# Mutational analysis of a minibinder against a DUF6678 family protein

The target is a DUF6678 family protein from Bacteroidota.

Target sequence: MNFERPVKIDQIDLFIKDRFSSSFMNNAKWEKLIDTITYSIEKTYIRYKLIYSDKIYDTYLYGTSDYKPFFEEPIFYKEVEWIEFPKEYKIQDKKYIHGNLIKGAQKTIFQNINDIEKIINEMGQFLIENNNSCLKLIAYR

Starting binder sequence: QLKISNVKDEDAREMLKRMARFLDRIIKFAKKGDEEDKEELERLKERFKKFMKRFFGIDDVEIDEKEAEKYYKEFKELLKKQ

Modelled complex:
């Protein structure tokens, strides 16, 4: 079921309370998770879902001060239903041939999701699921 | 004058921290000035405009390196008050 994001930020708590029975994250846990992952791994690719719809977003977490915002849209941590770390993802390669920029074929990039799982488990108690293709971290159920 | 009314202190602090990190990246790309980063820099600026609209209700924000540094200092000061 798809809902629009509330314009008023204080309505987000009511939305969560109405739709989910359990919460596994808070702002402190999100900050610790992001800081620890970005300290340990230079670049991490994630997909994520907001509480409002079935749309799947993606972004990178960078390990330097030059990182992108955590999520594609201006969102609060409490708006995130889950994130996942795929074992592989695709990018489009770029190269120069005879001085011209040529967009190459797609490249597959791999992530060690078992290492990411180890990092998360060492931080504390999170609700995670690993199916060998993807590591999923759940904020609400 | 930036105000984050009708938001819990915890949520305001989260938002200010994230926006400050976002501005730090805009400033660093702008100072670096590499042509290959120009497209990414413009995407960062567009995302910053969305943040300002969502969290402060401010439309039509123009952001260059100087304005980004100004906002960065302002958000840092707001964080001290939280």
């Amino acid at each position: 079921m798809n809902f629009e994001r509330p314009v008023k930020i204080d309505q987000i708590d009511l939305f969560i309370k109405d739709r989910f029975s359990s919460s596994f994250m808070n702002n402190a846990k999100w900050e610790k998770l992001i800081d620890t992952i970005t300290y340990s791994i230079e670049k991490t690719y994630i997909r994520y879902k907001l509480i409002y719809s079935d749309k799947i977003y993606d972004t990178y977490l960078y390990g330097t001060s030059d990182y992108k915002p955590f999520f594609e849209e201006p969102i609060f941590y409490k708006e995130v239903e889950w994130i996942e770390f795929p074992k592989e993802y695709k990018i489009q390669d770029k190269k120069y041939i005879h001085g011209n920029l040529i967009k190459g074929a797609q490249k597959t990039i791999f992530q060690n999701i078992n290492d990411i799982e180890k990092i998360i488990n060492e931080m504390g108690q999170f609700l995670i699921e690993n199916n060998n293709s993807c590591l999923k971290l759940i904020a609400y159920r | 004058q930036l105000k984050i009314s009708n938001v819990k202190d915890e949520d305001a602090r989260e938002m200010l921290k994230r926006m400050a990190r976002f501005l730090d990246r805009i400033i660093k790309f702008a100072k670096k000035g590499d042509e290959e980063d120009k497209e990414e820099l413009e995407r960062l600026k567009e995302r910053f405009k969305k943040f300002m609209k969502r969290f402060f209700g401010i439309d039509d924000v123009e952001i260059d390196e100087k304005e980004a540094e100004k906002y960065y200092k302002e958000f840092k000061e707001l964080l001290k008050k939280q």

All structures and effects come from predicting and comparing interfaces computationally, and none is measured.

(1) The starting design is the first reference. R54Y replaces an arginine in binder helix 2 that pairs with target E79, hydrogen-bonds to the P6 backbone, rests on P74 and lies near the like-charged R5. The mutation is predicted to be neutral and is not kept. Y54 retains P74 and both packs against and hydrogen-bonds to R5, which may offset the lost salt bridge.

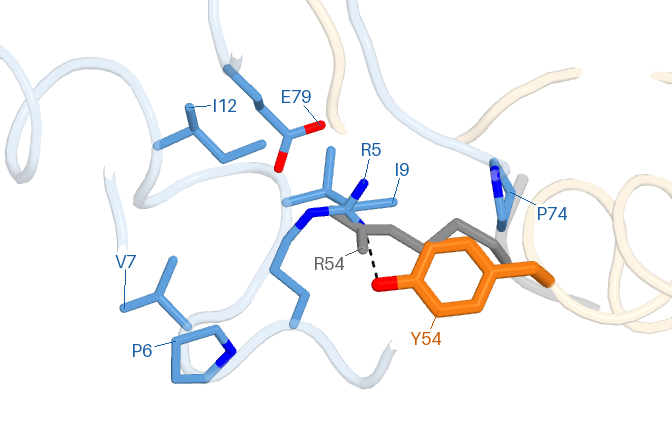
R54Y, with the old side chain in gray, the new in orange, and target residues including R5, P6, P74 and E79 in blue. Here and below, any dashes link polar atoms that lie close in one sampled model; the description keeps to bonds found in a majority of the models.

(2) R21P replaces a helix 1 arginine that lies against target Y67. Predicted binding is weaker, and the variant cannot be placed reliably on the target. Proline lacks a backbone amide hydrogen and probably disrupts the helix.

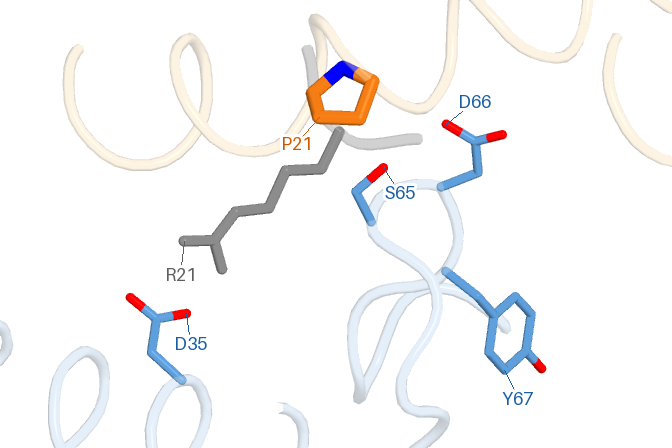
R21P beside target D35, S65, D66 and Y67.

(3) E14S shortens a helix 1 glutamate that contacts target F76 and Y77 and hydrogen-bonds to N27 and the Y77 backbone. The calculation strongly favors this variant, which becomes the reference. S14 touches N27 and hydrogen-bonds to target E31, while binder V7 shifts from target I9 to F76. A small, uncharged hydroxyl group likely suits the neighborhood of E31 better than another carboxylate.

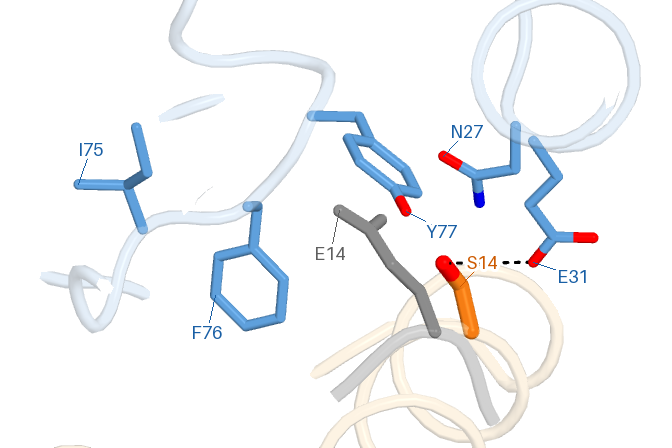
E14S with target N27, E31, F76 and Y77.

(4) D11P, S14L and F55W are combined. In helix 1, D11 contacts target N27 and F76 and pairs with K78, and S14 bonds to target E31. In helix 2, F55 sits against target I9, P74 and F76. The combination is expected to reduce affinity greatly. No reliable binding geometry emerges. A helical proline and added bulk are both plausible causes, but their effects cannot be separated.

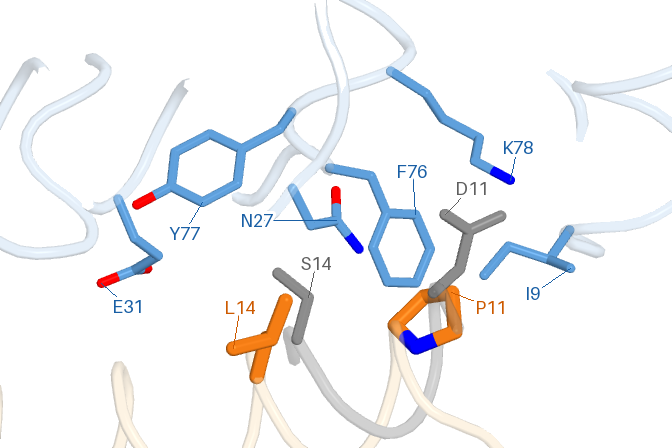
D11P and S14L near target N27, E31, F76 and K78.

(5) V7M lengthens a binder loop residue that contacts target F76. The variant is predicted to bind much more weakly. M7 reaches both I9 and F76, but binder N6, R18 and F22 lose contacts with target D10, E73 and E72, respectively. In this background, the longer side chain may displace other parts of the interface.

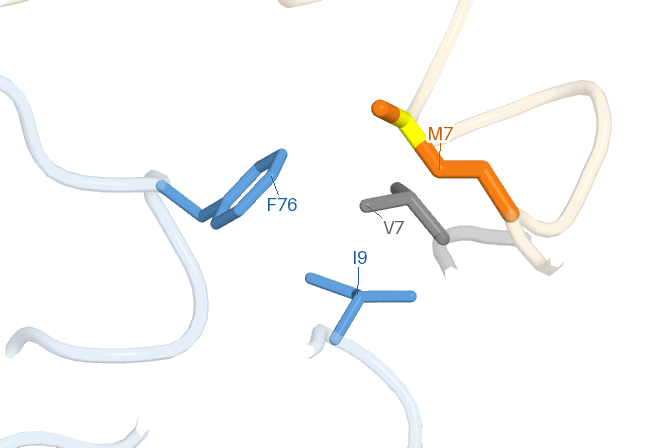
V7M next to target I9 and F76.

(6) M15I changes a helix 1 residue that also rests on target F76. The mutation is predicted to be beneficial and joins E14S in the reference. I15 keeps the F76 contact, and binder R47 and K50 gain packing against target E72 and P74. The compact, branched isoleucine may let the binder settle more closely onto this target loop.

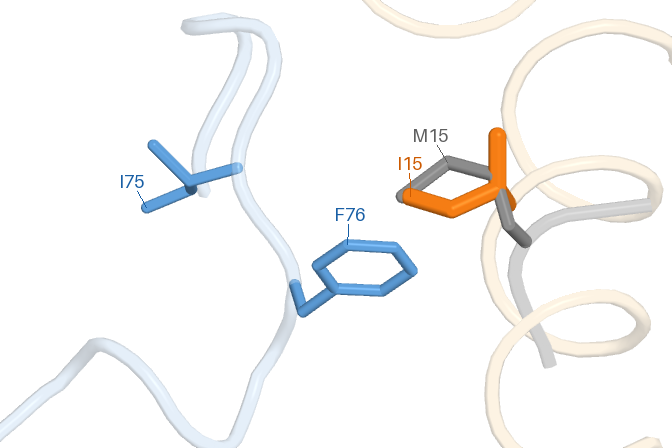
M15I with target I75 and F76.

(7) K8Q removes the charge from a binder loop lysine that only grazes target D13. It is strongly disfavored by the calculation. Q8 has no persistent partner, and binder V7 and F55 lose target F76 and I9, respectively. Attraction to the acidic D13 may help position the loop, although so marginal a contact hardly explains the size of the effect.

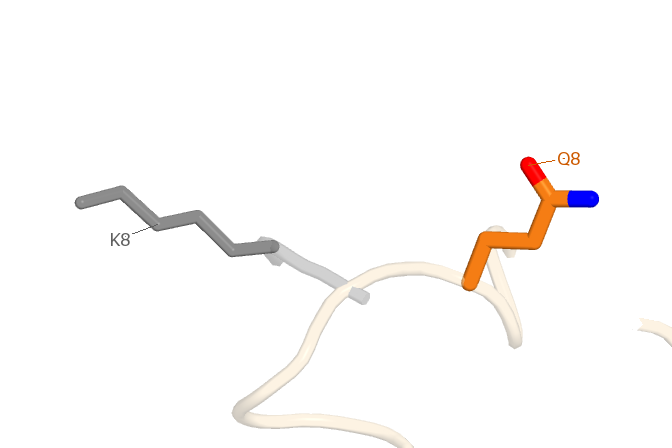
K8Q, with the previous binder superimposed on the new pose.

(8) F55V shrinks the helix 2 phenylalanine that lies against target I9, P74, I75 and F76. Predicted binding is far weaker. V55 makes only glancing contact with I9, suggesting that valine is too short to cover this hydrophobic patch.

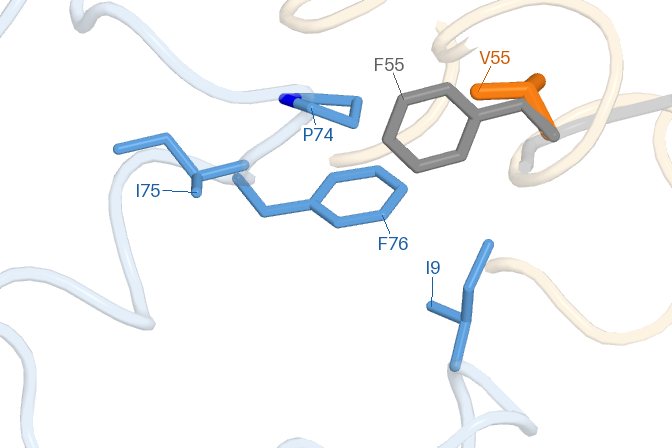
F55V among target I9, P74, I75 and F76.

(9) V7M is introduced again, now in the reference carrying I15, where V7 still contacts target F76. Predicted affinity is essentially unchanged, and valine stays. M7 keeps F76 with no losses elsewhere. The contrast with variant 5 suggests that room for methionine depends on binder residue 15, which shares the same target ring.

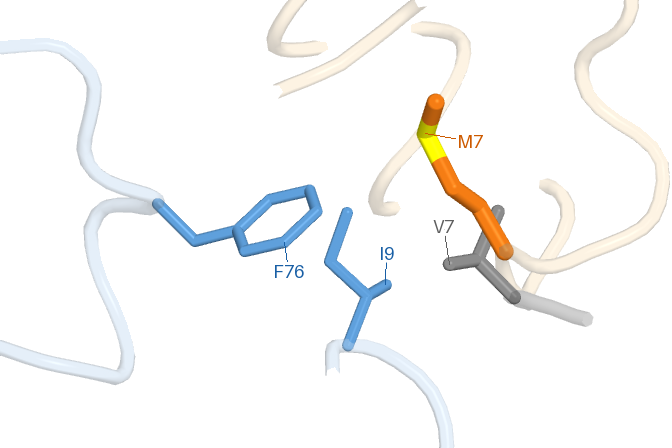
V7M with target I9 and F76 alongside.

(10) F22M in helix 1 is combined with R47A and K50A in helix 2. F22 lies against target E72, R47 forms salt bridges with E72 and E73, and K50 touches P74. This variant is predicted to bind more tightly and becomes the reference. M22 meets target F70, A47 just brushes E72, A50 keeps P74, and binder R21 gains a salt bridge to target E31. The new hydrophobic and ionic pairings may outweigh the lost bridges, though no mutation can be credited individually.

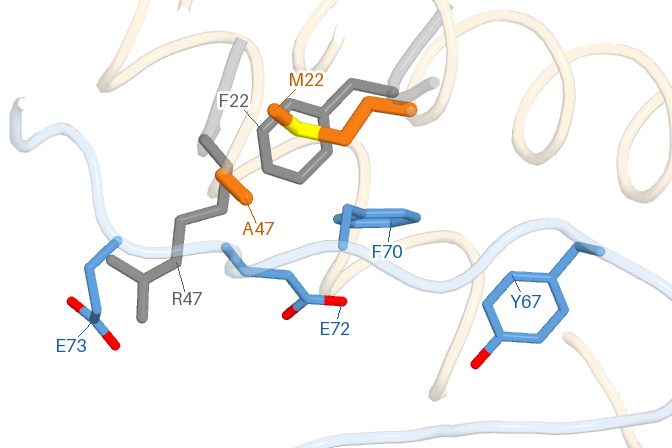
F22M and R47A near target Y67, F70, E72 and E73.

(11) K8D, E10S and F51Y alter the binder loop, helix 1 and helix 2, respectively. K8 pairs with target D13, the E10 backbone bonds to target N27, and F51 covers target E72, E73 and P74. The calculation strongly disfavors the set. Y51 adds hydrogen bonds to the target backbone at F71 and E73, and S10 bonds to N27, but D8 has no stable contact. Repulsion from D13 would be consistent with variant 7, although the charge reversal is not tested alone.

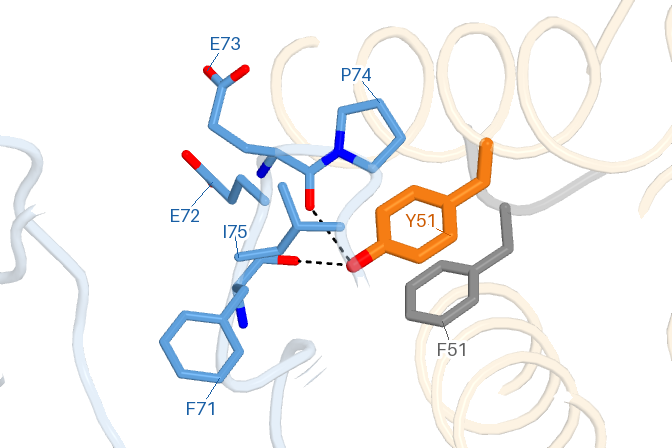
F51Y beside target residues F71 through I75.

(12) N6P replaces a binder loop asparagine that touches target D10. The mutation is predicted to be deleterious. The proline makes no lasting contact, and neighboring V7 and K8 lose target F76 and D13. Its restricted backbone probably reshapes the loop.

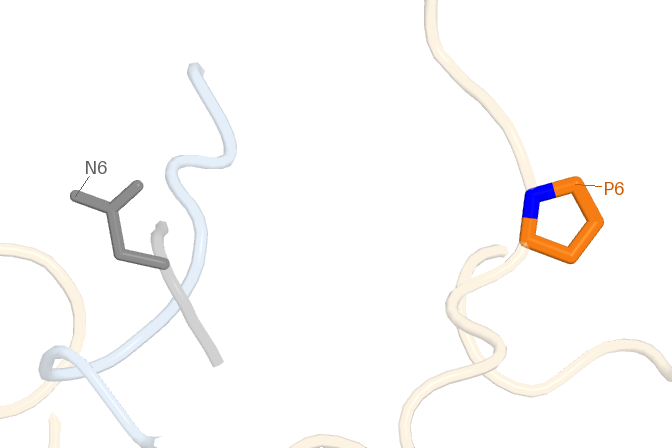
N6P, with the previous binder overlaid on the new pose.

(13) R21Y is combined with E40S and L44Q in helix 2. R21 now bridges to target E31 and D35, lies along K68 and F70, and bonds to the P69 backbone. E40 skims target Y67, and L44 rests on F70. Together, the mutations are expected to reduce affinity. Y21 bonds to target T64 and packs along Y67 to P69, S40 is disengaged, and Q44 bonds to target E72. These contacts apparently fail to replace the salt bridges and F70 packing.

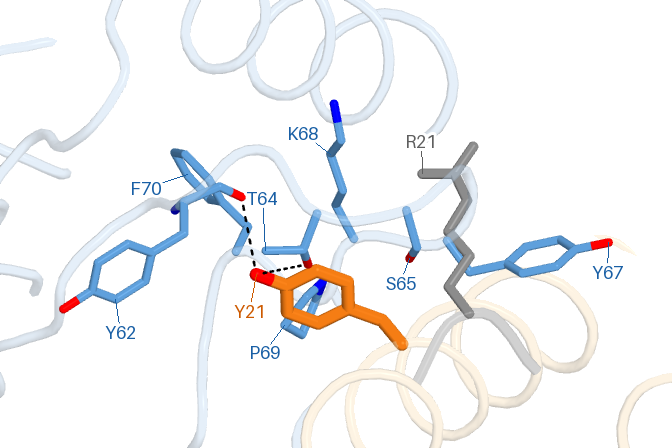
R21Y with target T64, Y67, K68, P69 and F70.

(14) R43N replaces a helix 2 arginine that leans on target Y62 and pairs with E72. The variant is predicted to bind more weakly. N43 holds neither partner, and binder R21 loses its bridge to target E31. Asparagine likely lacks the reach and charge this site calls for.

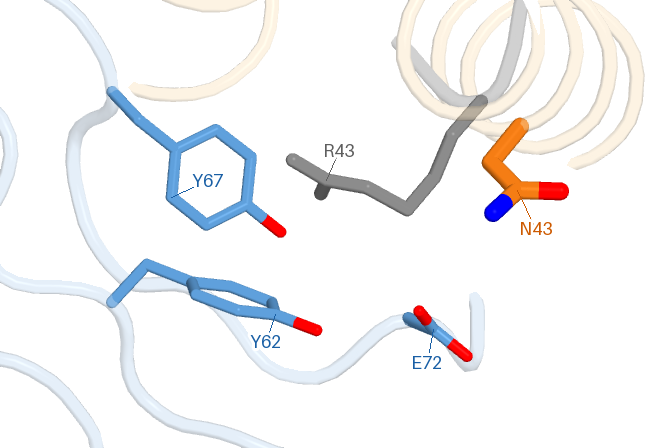
R43N near target Y62, Y67 and E72.

(15) R18H, R21E and L44V are made together. In helix 1, R18 hydrogen-bonds to the target backbone at F71, E73 and I75 and packs against F71 and Y77. R21 pairs with target E31 and D35, and L44 touches target F70. Predicted binding is much weaker. H18 only grazes target P69 to F71, E21 contacts just Y67, and V44 has no consistent partner. Lost backbone bonds, a reversed charge and reduced packing could each contribute.

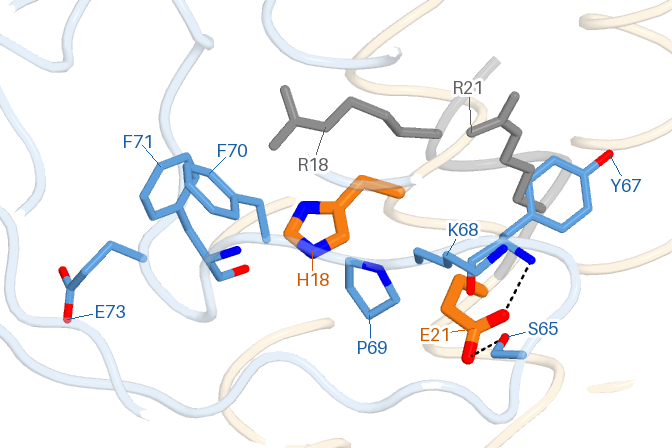
R18H and R21E with target residues including Y67, P69, F70 and F71.

(16) R18W alone replaces the arginine that bonds to the target backbone at F71, E73 and I75. The calculation disfavors it. W18 packs against target Y67 and K68 and hydrogen-bonds to Y77, but the backbone bonds disappear. An indole probably cannot match the way a guanidinium group donates to several carbonyls at once.

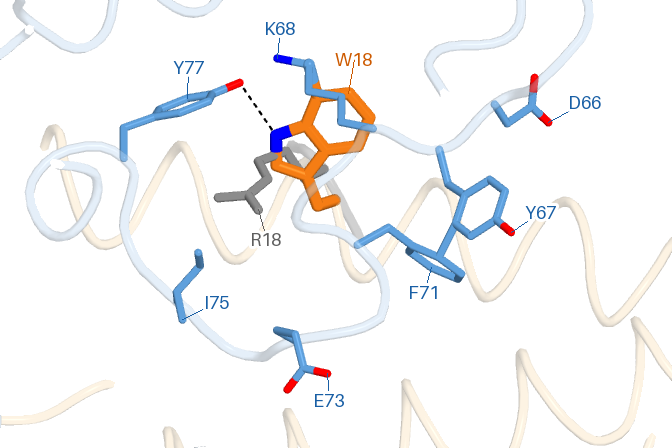
R18W among target Y67, K68, F71, E73, I75 and Y77.

(17) E10K reverses the charge of a helix 1 residue whose backbone bonds to target N27. It is expected to reduce affinity sharply. K10 scarcely reaches N27, and binder V7 and K8 lose target F76 and D13. Because the original contact uses the backbone, the effect may be indirect, through a shift in the adjoining loop.

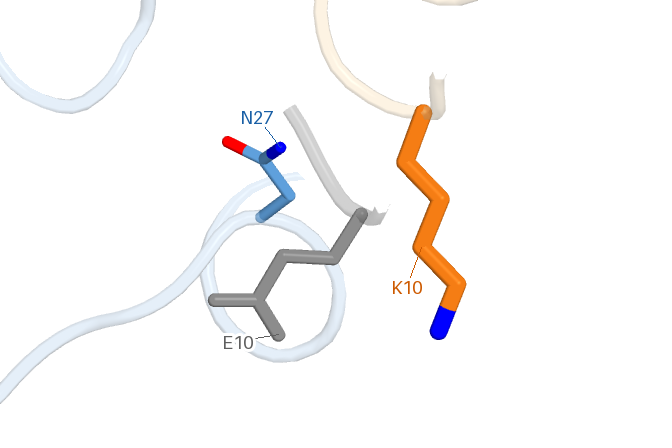
E10K beside target N27.

(18) I15F enlarges the helix 1 residue resting on target F76. The mutation is predicted to be strongly deleterious. F15 spreads across target P74, I75 and F76, while binder V7, K8 and E10 lose their respective F76 packing, D13 salt bridge and N27 hydrogen bond. The ring likely gains its local contacts by crowding out those of its neighbors.

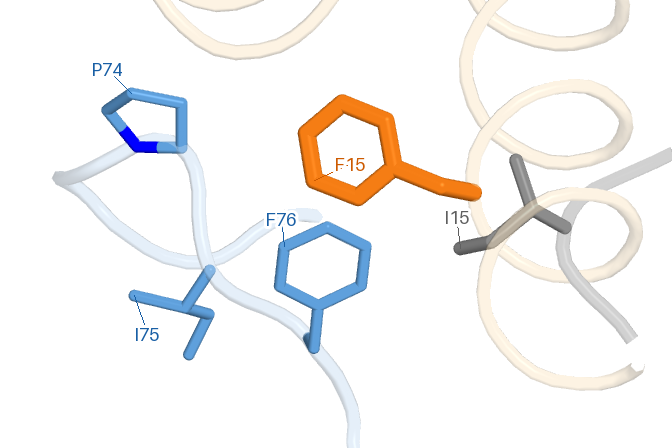
I15F with target P74, I75 and F76.

The best design is variant 10, which carries E14S, M15I, F22M, R47A and K50A. It is predicted to bind far more tightly than the starting design, and its interface is modelled with confidence.

Final binder sequence: QLKISNVKDEDARSILKRMARMLDRIIKFAKKGDEEDKEELERLKEAFKAFMKRFFGIDDVEIDEKEAEKYYKEFKELLKKQ

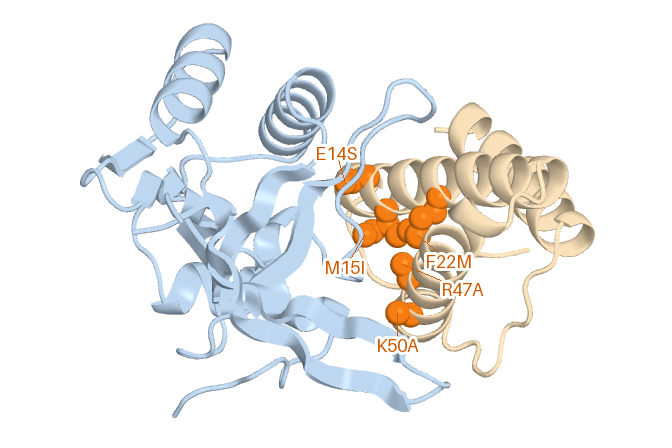
The final complex, with the target in pale blue, the binder in pale orange and the side chains that differ from the start as orange spheres.

Overall, the predictions favor a binder that grips the target loop from F70 to F76 while placing positive charges against nearby acids. The hydrophobic patch around target P74 and F76 is best served by a phenylalanine at binder position 55 and compact aliphatic residues at 7 and 15, with F51 alongside. Binder M22 and L44 cover target F70, and alanine is accommodated at 47 and 50, although these positions and 51 are varied only in combinations.

Among polar residues, the calculations favor arginine at binder position 18 for the target backbone and at 43 for target E72. Arginine at 21 pairs with target E31 and D35, but its support comes only from proline and combined mutations. A small serine at 14 suits target E31, and lysine at 8 suits target D13. The changes to avoid are proline at binder position 6 or 21, glutamate at 14, lysine at 10, an aromatic ring at 15, a short side chain at 55, and removal of the basic residues at 8, 18 or 43.